Engineer: The target is a DUF86 domain-containing protein from Staphylococcaceae: MYFVDKNLLNTRLDYIEGLAETIDTGNELALERACHMLIEATVDVGNMIIDAFILRDPGNYQDVMDILAQEKVIDAEDAEKFKSTFVWRKELTRNYQSIKHEAMRAEFKKNISAYKNFKASIEHFYKNDPQAVTAFSGESDV

The starting design is a 71-residue minibinder: PKPLTKADLIRLRRMKKRIEIYEAEGEDEEADEDDPEAVYLLARKRERRTMTRAEYNQMLAEHGLEWDDVQ

The predicted pose of the binder on its target:
């Protein structure tokens, strides 16, 4: 039986929301950490939904967002915004010595509404999906 | 046995589809070690609880169903 850890899910959604609200308040290292964690935490939440709702397996991080859009967890516009920022993951992990910080900042700021909307999108989805009763069995209301 | 809900039927269909996909893929999937996304996602896939076809059919039988009854 597939379950979601609702406490971990909510903690990660709050983390994403907080990073999105404060992404532009620190130095370049703070920006790097925030951008990297926004990508990773969003993909982690996406995988939690894939697990709990028995969705298809993703082949890459962008595919995680495509799955969520296909299943109406997020809208297609937000999926495209996430995917536009996800190109920075390789720069952050493999080309960390050469990051173009202002280009990265601009791309995340342009698309930050997807991250700010994400908690609400996830909450709306699990309140309306017929599987939600089974996927969240044993959990209190959120 | 408890009657199957609409939500239960949706989950049964998705479980069957996942079993079919995994049987078609086989056991030997490997990730490109130089692609961290592929490594992470394969590890995540392996951590997913996957009911075997035999276990799934045993569960179906408890509700008077067979493999071909789901779809």
């Amino acid at each position: 039986m597939y379950f979601v850890d609702k406490n971990l899910l909510n903690t990660r959604l709050d983390y994403i929301e907080g990073l999105a609200e404060t992404i532009d308040t620190g130095n370049e290292l703070a920006l790097e950490r925030a951008c990297h964690m926004l990508i990773e935490a969003t993909v982690d939440v996406g995988n939690m939904i894939i697990d709990a709702f028995i969705l298809r397996d993703p082949g890459n991080y962008q595919d995680v967002m495509d799955i969520l859009a296909q299943e109406k967890v997020i809208d297609a516009e937000d999926a495209e915004k996430f995917k536009s920022t996800f190109v920075w993951r390789k720069e952050l992990t493999r080309n960390y010595q050469s990051i173009k910080h202002e280009a990265m900042r601009a791309e995340f700021k342009k698309n930050i509404s997807a991250y700010k909307n994400f908690k609400a999108s996830i909450e709306h989805f699990y309140k309306n999906d017929p599987q939600a009763v089974t996927a969240f069995s044993g959990e209190s209301d959120v | 046995p408890k009657p199957l809900t609409k939500a239960d039927l949706i989950r049964l269909r998705r479980m069957k589809k996942r079993i079919e996909i995994y049987e078609a893929e086989g056991e030997d999937e490997e990730a490109d070690e130089d692609d961290p996304e592929a490594v992470y996602l394969l590890a995540r896939k392996r951590e997913r609880r996957t009911m075997t076809r035999a276990e799934y059919n045993q569960m179906l039988a408890e509700h008077g169903l067979e493999w071909d009854d789901v779809q």

How does it sit?

Analyst: All structures and outcomes here are computed, not measured. On the binder's first helix, Arg11, Arg14, Met15 and Arg18 gather around target Ile54, the arginines hydrogen bonding to the target backbone. On its second, Glu37 pairs with target Arg89, Leu41 rests against target Pro58, Asn60 and Tyr61, and Arg44, Lys45 and Arg48 face the target's acidic Asp51 and Asp57.

Engineer: What does Arg11Asn/Glu37Gln/Arg49Asp do?

Analyst: It is predicted to be very harmful. The variant cannot be placed reliably. Losing Arg11's reach to the target backbone or Glu37's charge could be responsible, but the replacements are not separated.

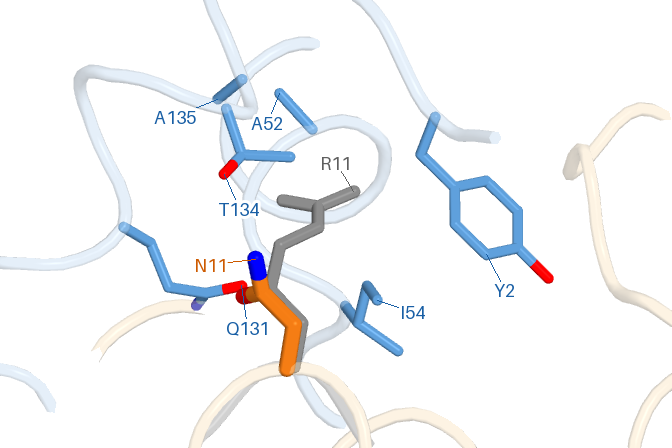
Arg11Asn overlaid on the earlier pose near target Tyr2, Ala52 and Gln131, with the old side chain gray, the new orange and target residues blue. The close-ups each come from a single predicted structure, whose polar contacts are dashed; the description keeps to bonds found in a majority of the models.

Engineer: And Arg18Lys?

Analyst: This is expected to enhance affinity, and becomes the running best. Lysine keeps the contacts with target Ile54 and the Leu55 backbone while adding a salt bridge to Asp57, the likely source of the gain.

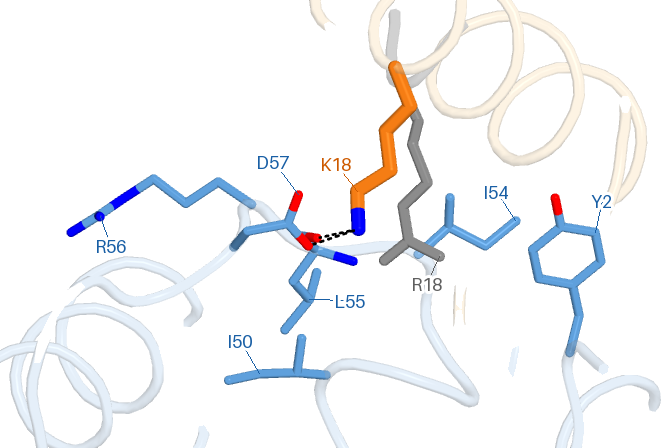
Arg18Lys beside target Ile54, Leu55 and Asp57.

Engineer: How about Pro36Ser/Glu37Ile/Met59Lys?

Analyst: That is expected to hurt badly, and no dependable binding arrangement emerges. Isoleucine cannot reproduce Glu37's salt bridge to target Arg89, which is one possible cause.

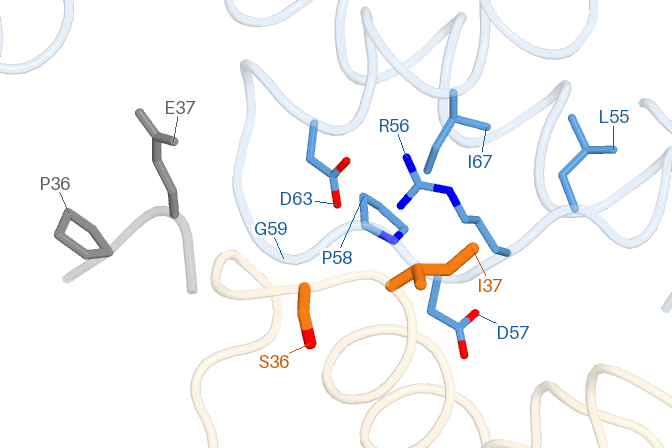
Pro36Ser/Glu37Ile overlaid on the earlier pose, with target Asp57, Pro58 and Gly59.

Engineer: What happens with Leu12Trp/Tyr40Lys/Leu41Phe?

Analyst: It is expected to reduce affinity. Phe41 spreads onto target Tyr61 and Val64, and Lys40 hydrogen bonds to that tyrosine. However, position 12 lets go of target Val142, and binder Arg11 loses its bonds to the target backbone, which may outweigh the gains.

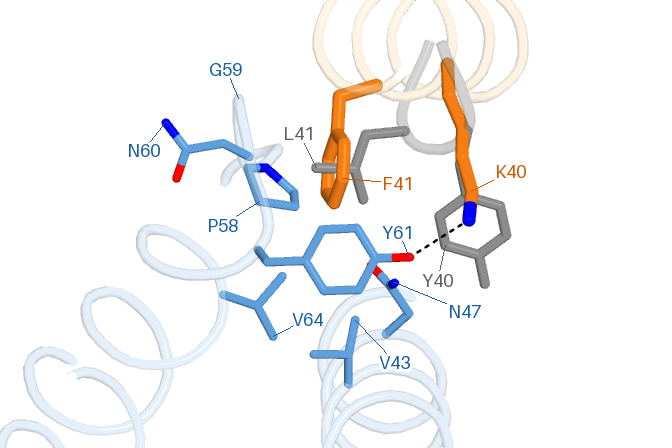
Tyr40Lys/Leu41Phe near target Pro58, Tyr61 and Val64.

Engineer: And Lys18Arg/Pro36Asp?

Analyst: The pair is predicted to be harmless but no better, so it is not kept. Asp36 forms a salt bridge with target Arg89, which proline only grazes, while Arg18 gives up the one with target Asp57. The two effects may cancel.

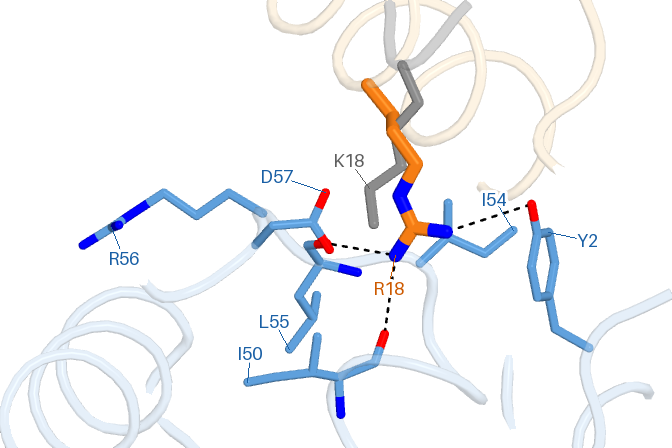
Lys18Arg near target Ile50, Leu55 and Asp57.

Engineer: What about Met15Leu/Lys18Arg/Pro36Asp?

Analyst: Affinity is expected to stay about level, and the running best stands. The same salt bridges are traded. Leu15 loses target Val142 but still covers Tyr2 and Ile54, so leucine seems an adequate substitute.

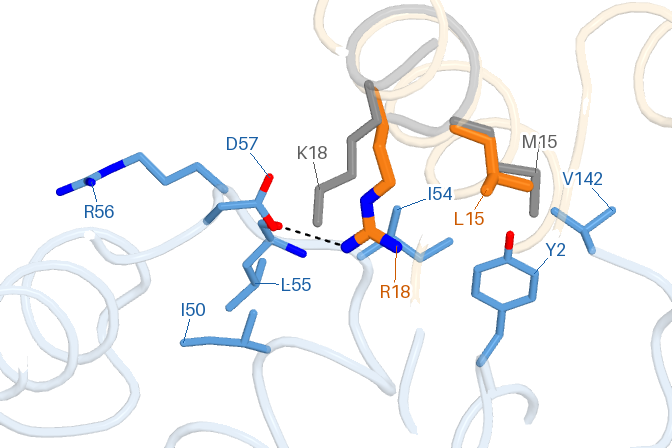
Met15Leu/Lys18Arg beside target Tyr2, Ile54 and Asp57.

Engineer: How does Asp28Asn/Pro36Asp fare?

Analyst: It is predicted to be helpful, and both replacements join Lys18 in the running best. Asp36 pairs with target Arg89 and Arg94, whereas loop position 28 has no lasting target contact before or after. An acid facing two arginines is the likelier explanation, though it is not isolated.

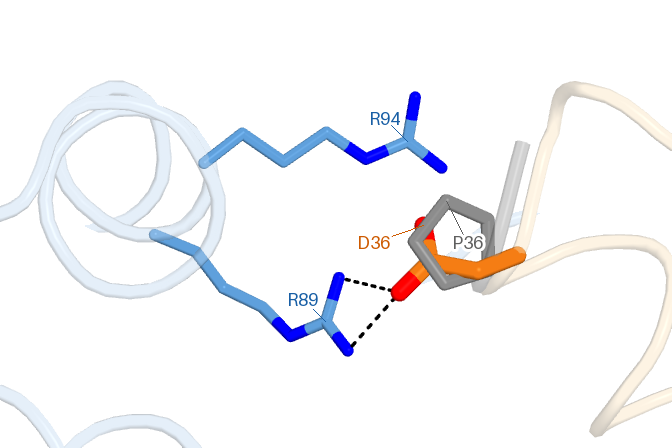
Pro36Asp with target Arg89 and Arg94.

Engineer: And Arg11Met/Arg14Lys/Glu37Asn?

Analyst: This is expected to reduce affinity sharply, leaving the binder's placement uncertain. Methionine cannot make Arg11's side-chain hydrogen bonds, lysine offers fewer bonding directions than Arg14, and asparagine lacks Glu37's charge. Any of these could matter.

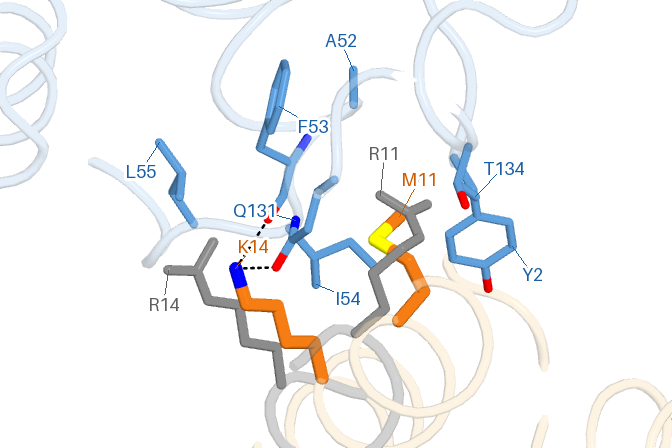
Arg11Met/Arg14Lys near target Ala52, Phe53 and Ile54.

Engineer: What comes of Arg14Ala/Met15Val/Arg44His?

Analyst: Together they are predicted to be very harmful. Ala14 and Val15 still touch target Ile54, but their links to the Phe53 backbone, Glu71 and Tyr2 disappear. His44 makes a hydrogen bond to target Asp51 in place of a salt bridge. Long, charged side chains probably suit this surface better.

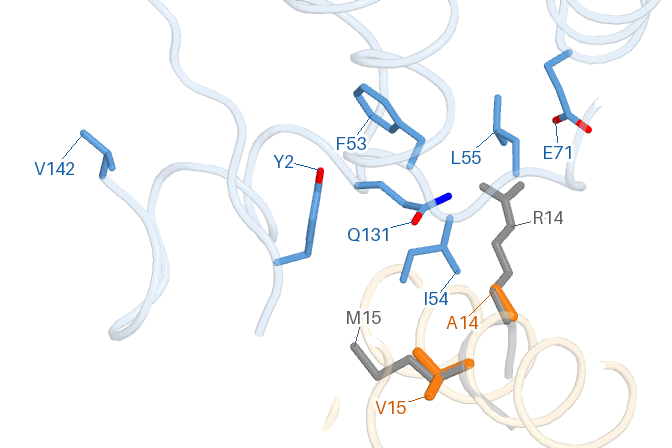
Arg14Ala/Met15Val beside target Phe53, Ile54 and Glu71.

Engineer: How about Leu12Met/Lys18Glu/Arg49Trp?

Analyst: The variant is expected to hurt greatly. Its contacts cannot be read with confidence, but Glu18 would put a negative charge near target Asp57, plausibly turning attraction into repulsion.

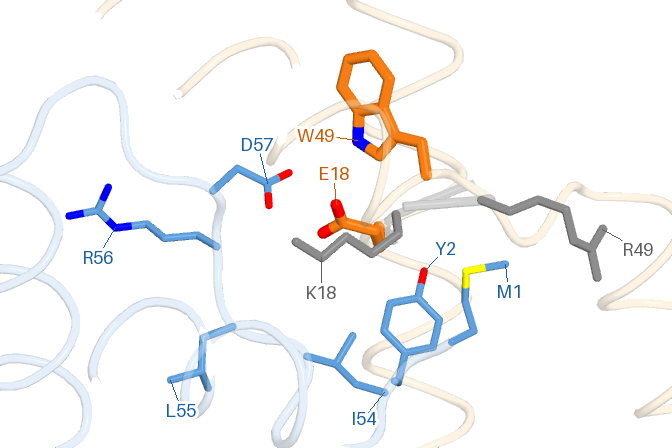
Lys18Glu/Arg49Trp overlaid on the earlier pose near target Met1, Tyr2 and Asp57.

Engineer: And Glu37Arg/Leu41Val?

Analyst: That is predicted to be strongly harmful, with no settled docking position. Arg37 would confront target Arg89 with a like charge, and the smaller valine may cover less of the target's Pro58 loop.

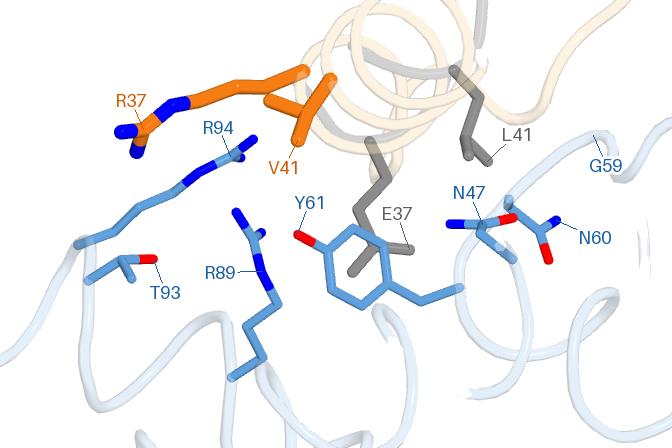
Glu37Arg/Leu41Val near target Asn60, Tyr61 and Arg89.

Engineer: What does Met15Trp/Glu37Leu/Arg44Thr give?

Analyst: It is expected to reduce affinity substantially, and the modelled complex is unreliable. The charges that pair with target Arg89 and Asp51 both go, and tryptophan may crowd target Ile54.

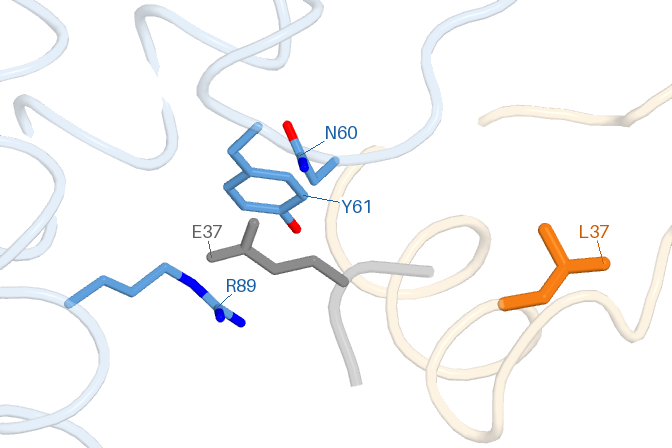
Glu37Leu overlaid on the earlier pose beside target Asn60, Tyr61 and Arg89.

Engineer: What about Lys18Arg alone?

Analyst: It is expected to hurt. Arginine holds target Ile54 and the Leu55 backbone but loses the salt bridge to Asp57. This supports the idea that Arg18 masks a benefit from Asp36 in the earlier combinations.

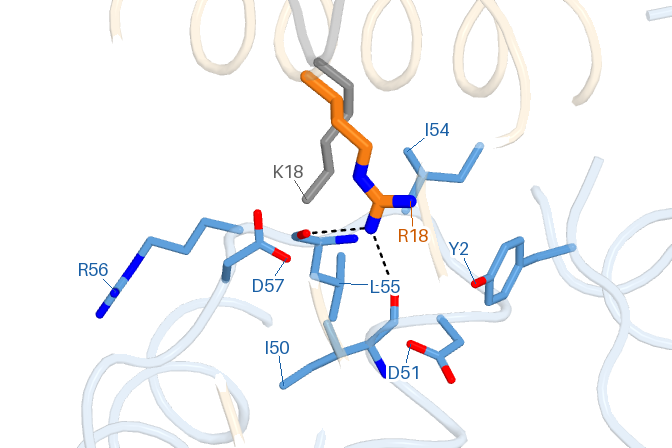
Lys18Arg beside target Ile54, Leu55 and Asp57.

Engineer: And Glu37His?

Analyst: This single replacement is predicted to be very harmful, enough to leave no trustworthy placement. Glutamate both accepts a hydrogen bond from the target's Tyr61 backbone and pairs with its Arg89. A mostly neutral ring presumably cannot fill that double role.

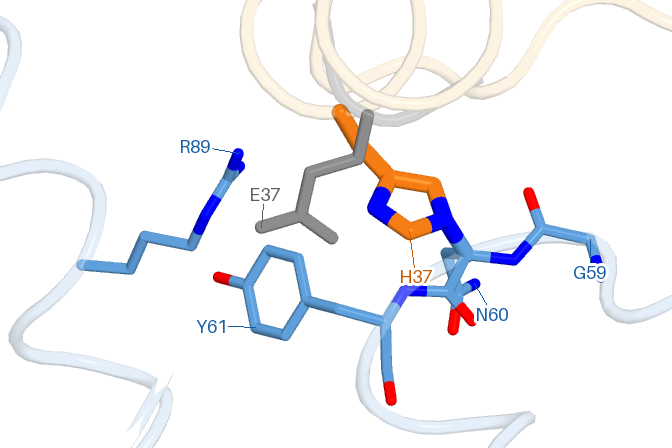
Glu37His near target Asn60, Tyr61 and Arg89.

Engineer: How does Glu37Asp/Tyr40Phe compare?

Analyst: It is expected to hurt severely. Phe40 still rests on target Tyr61. Asp37 keeps the salt bridge to target Arg89 but loses the bond to the Tyr61 backbone, and binder Asp36 parts from Arg89. Aspartate is one carbon shorter, suggesting that reach matters as well as charge, although Phe40 may contribute.

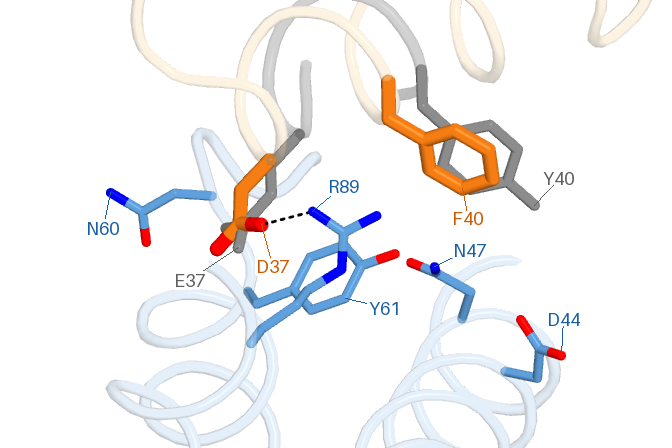
Glu37Asp/Tyr40Phe with target Asp44, Tyr61 and Arg89.

Engineer: And Leu12Tyr/Arg48Met?

Analyst: The pair is expected to reduce affinity greatly, and where the binder sits becomes unclear. Arg48 bridges target Asp51 and Asp57, which uncharged methionine cannot do. The bulkier Tyr12 could also play a part.

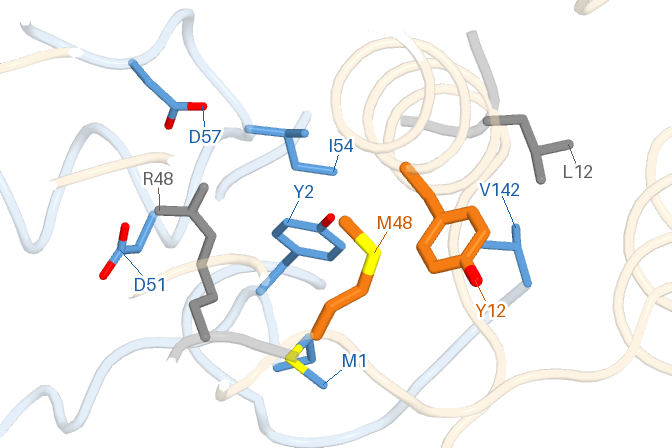
Leu12Tyr/Arg48Met overlaid on the earlier pose near target Asp51, Asp57 and Val142.

Engineer: What does Asp8Ile do?

Analyst: It is predicted to be harmless, without enough difference to be carried forward. Isoleucine touches target Asp141 as well as Val142, but extra contact at the chain's tip apparently adds little.

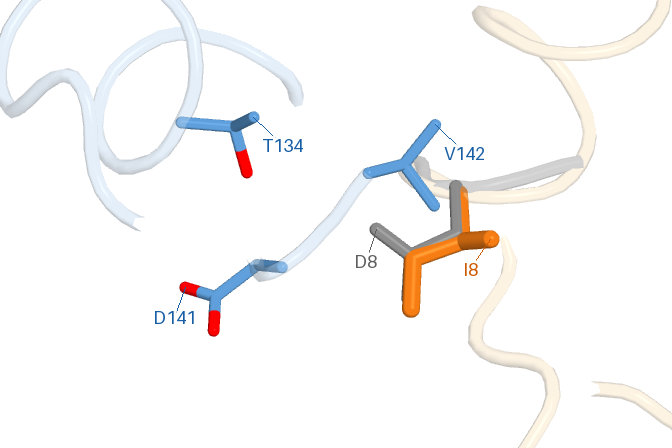
Asp8Ile beside target Asp141 and Val142.

Engineer: How about Leu41Tyr/Thr52Ile/Glu55Ser?

Analyst: This is expected to help, and becomes the running best. Tyr41 keeps leucine's contacts from target Pro58 through Tyr61, reaches Val64 and hydrogen bonds to Asn47. Binder Ile52 and Ser55 only brush the target. Tyrosine's ring and hydroxyl are a plausible cause, but the binder also shifts, with Arg14 gaining a salt bridge to target Asp129, so the credit is uncertain.

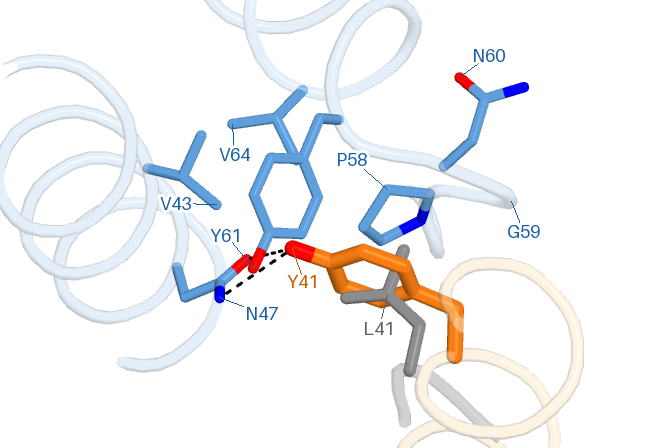
Leu41Tyr among target Asn47, Pro58, Tyr61 and Val64.

Engineer: Which design is best overall?

Analyst: The one with this sequence: PKPLTKADLIRLRRMKKKIEIYEAEGENEEADEDDDEAVYYLARKRERRTMIRASYNQMLAEHGLEWDDVQ

It carries Arg18Lys/Asp28Asn/Pro36Asp/Leu41Tyr/Thr52Ile/Glu55Ser. Together these are expected to enhance affinity greatly over the start, and the interface is predicted with confidence.

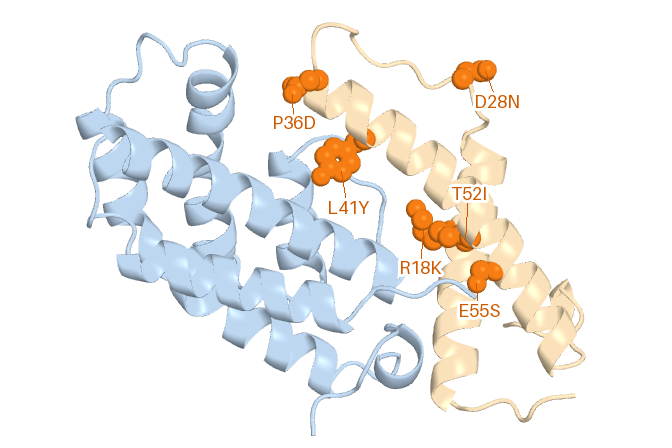
The whole final complex, with the target pale blue, the binder pale orange and side chains that differ from the start as orange spheres.

Engineer: What does this target want from a binder?

Analyst: The predictions most clearly favor glutamate at binder position 37, spanning target Arg89 and the Tyr61 backbone, and lysine over arginine at 18, facing target Asp57. Single replacements support both.

With less certainty, the combined variants favor aspartate at 36 beside target Arg89, and tyrosine at 41 to cover the target's Pro58 loop and bond to its Asn47. They also favor keeping arginines at 11 and 14 for the target backbone, methionine or leucine at 15 against target Ile54, and arginines at 44 and 48 for the target's acidic patch at Asp51 and Asp57.

They argue against replacing Glu37, even with aspartate, against stripping out those arginines, and against setting like charges opposite target Asp57 or Arg89.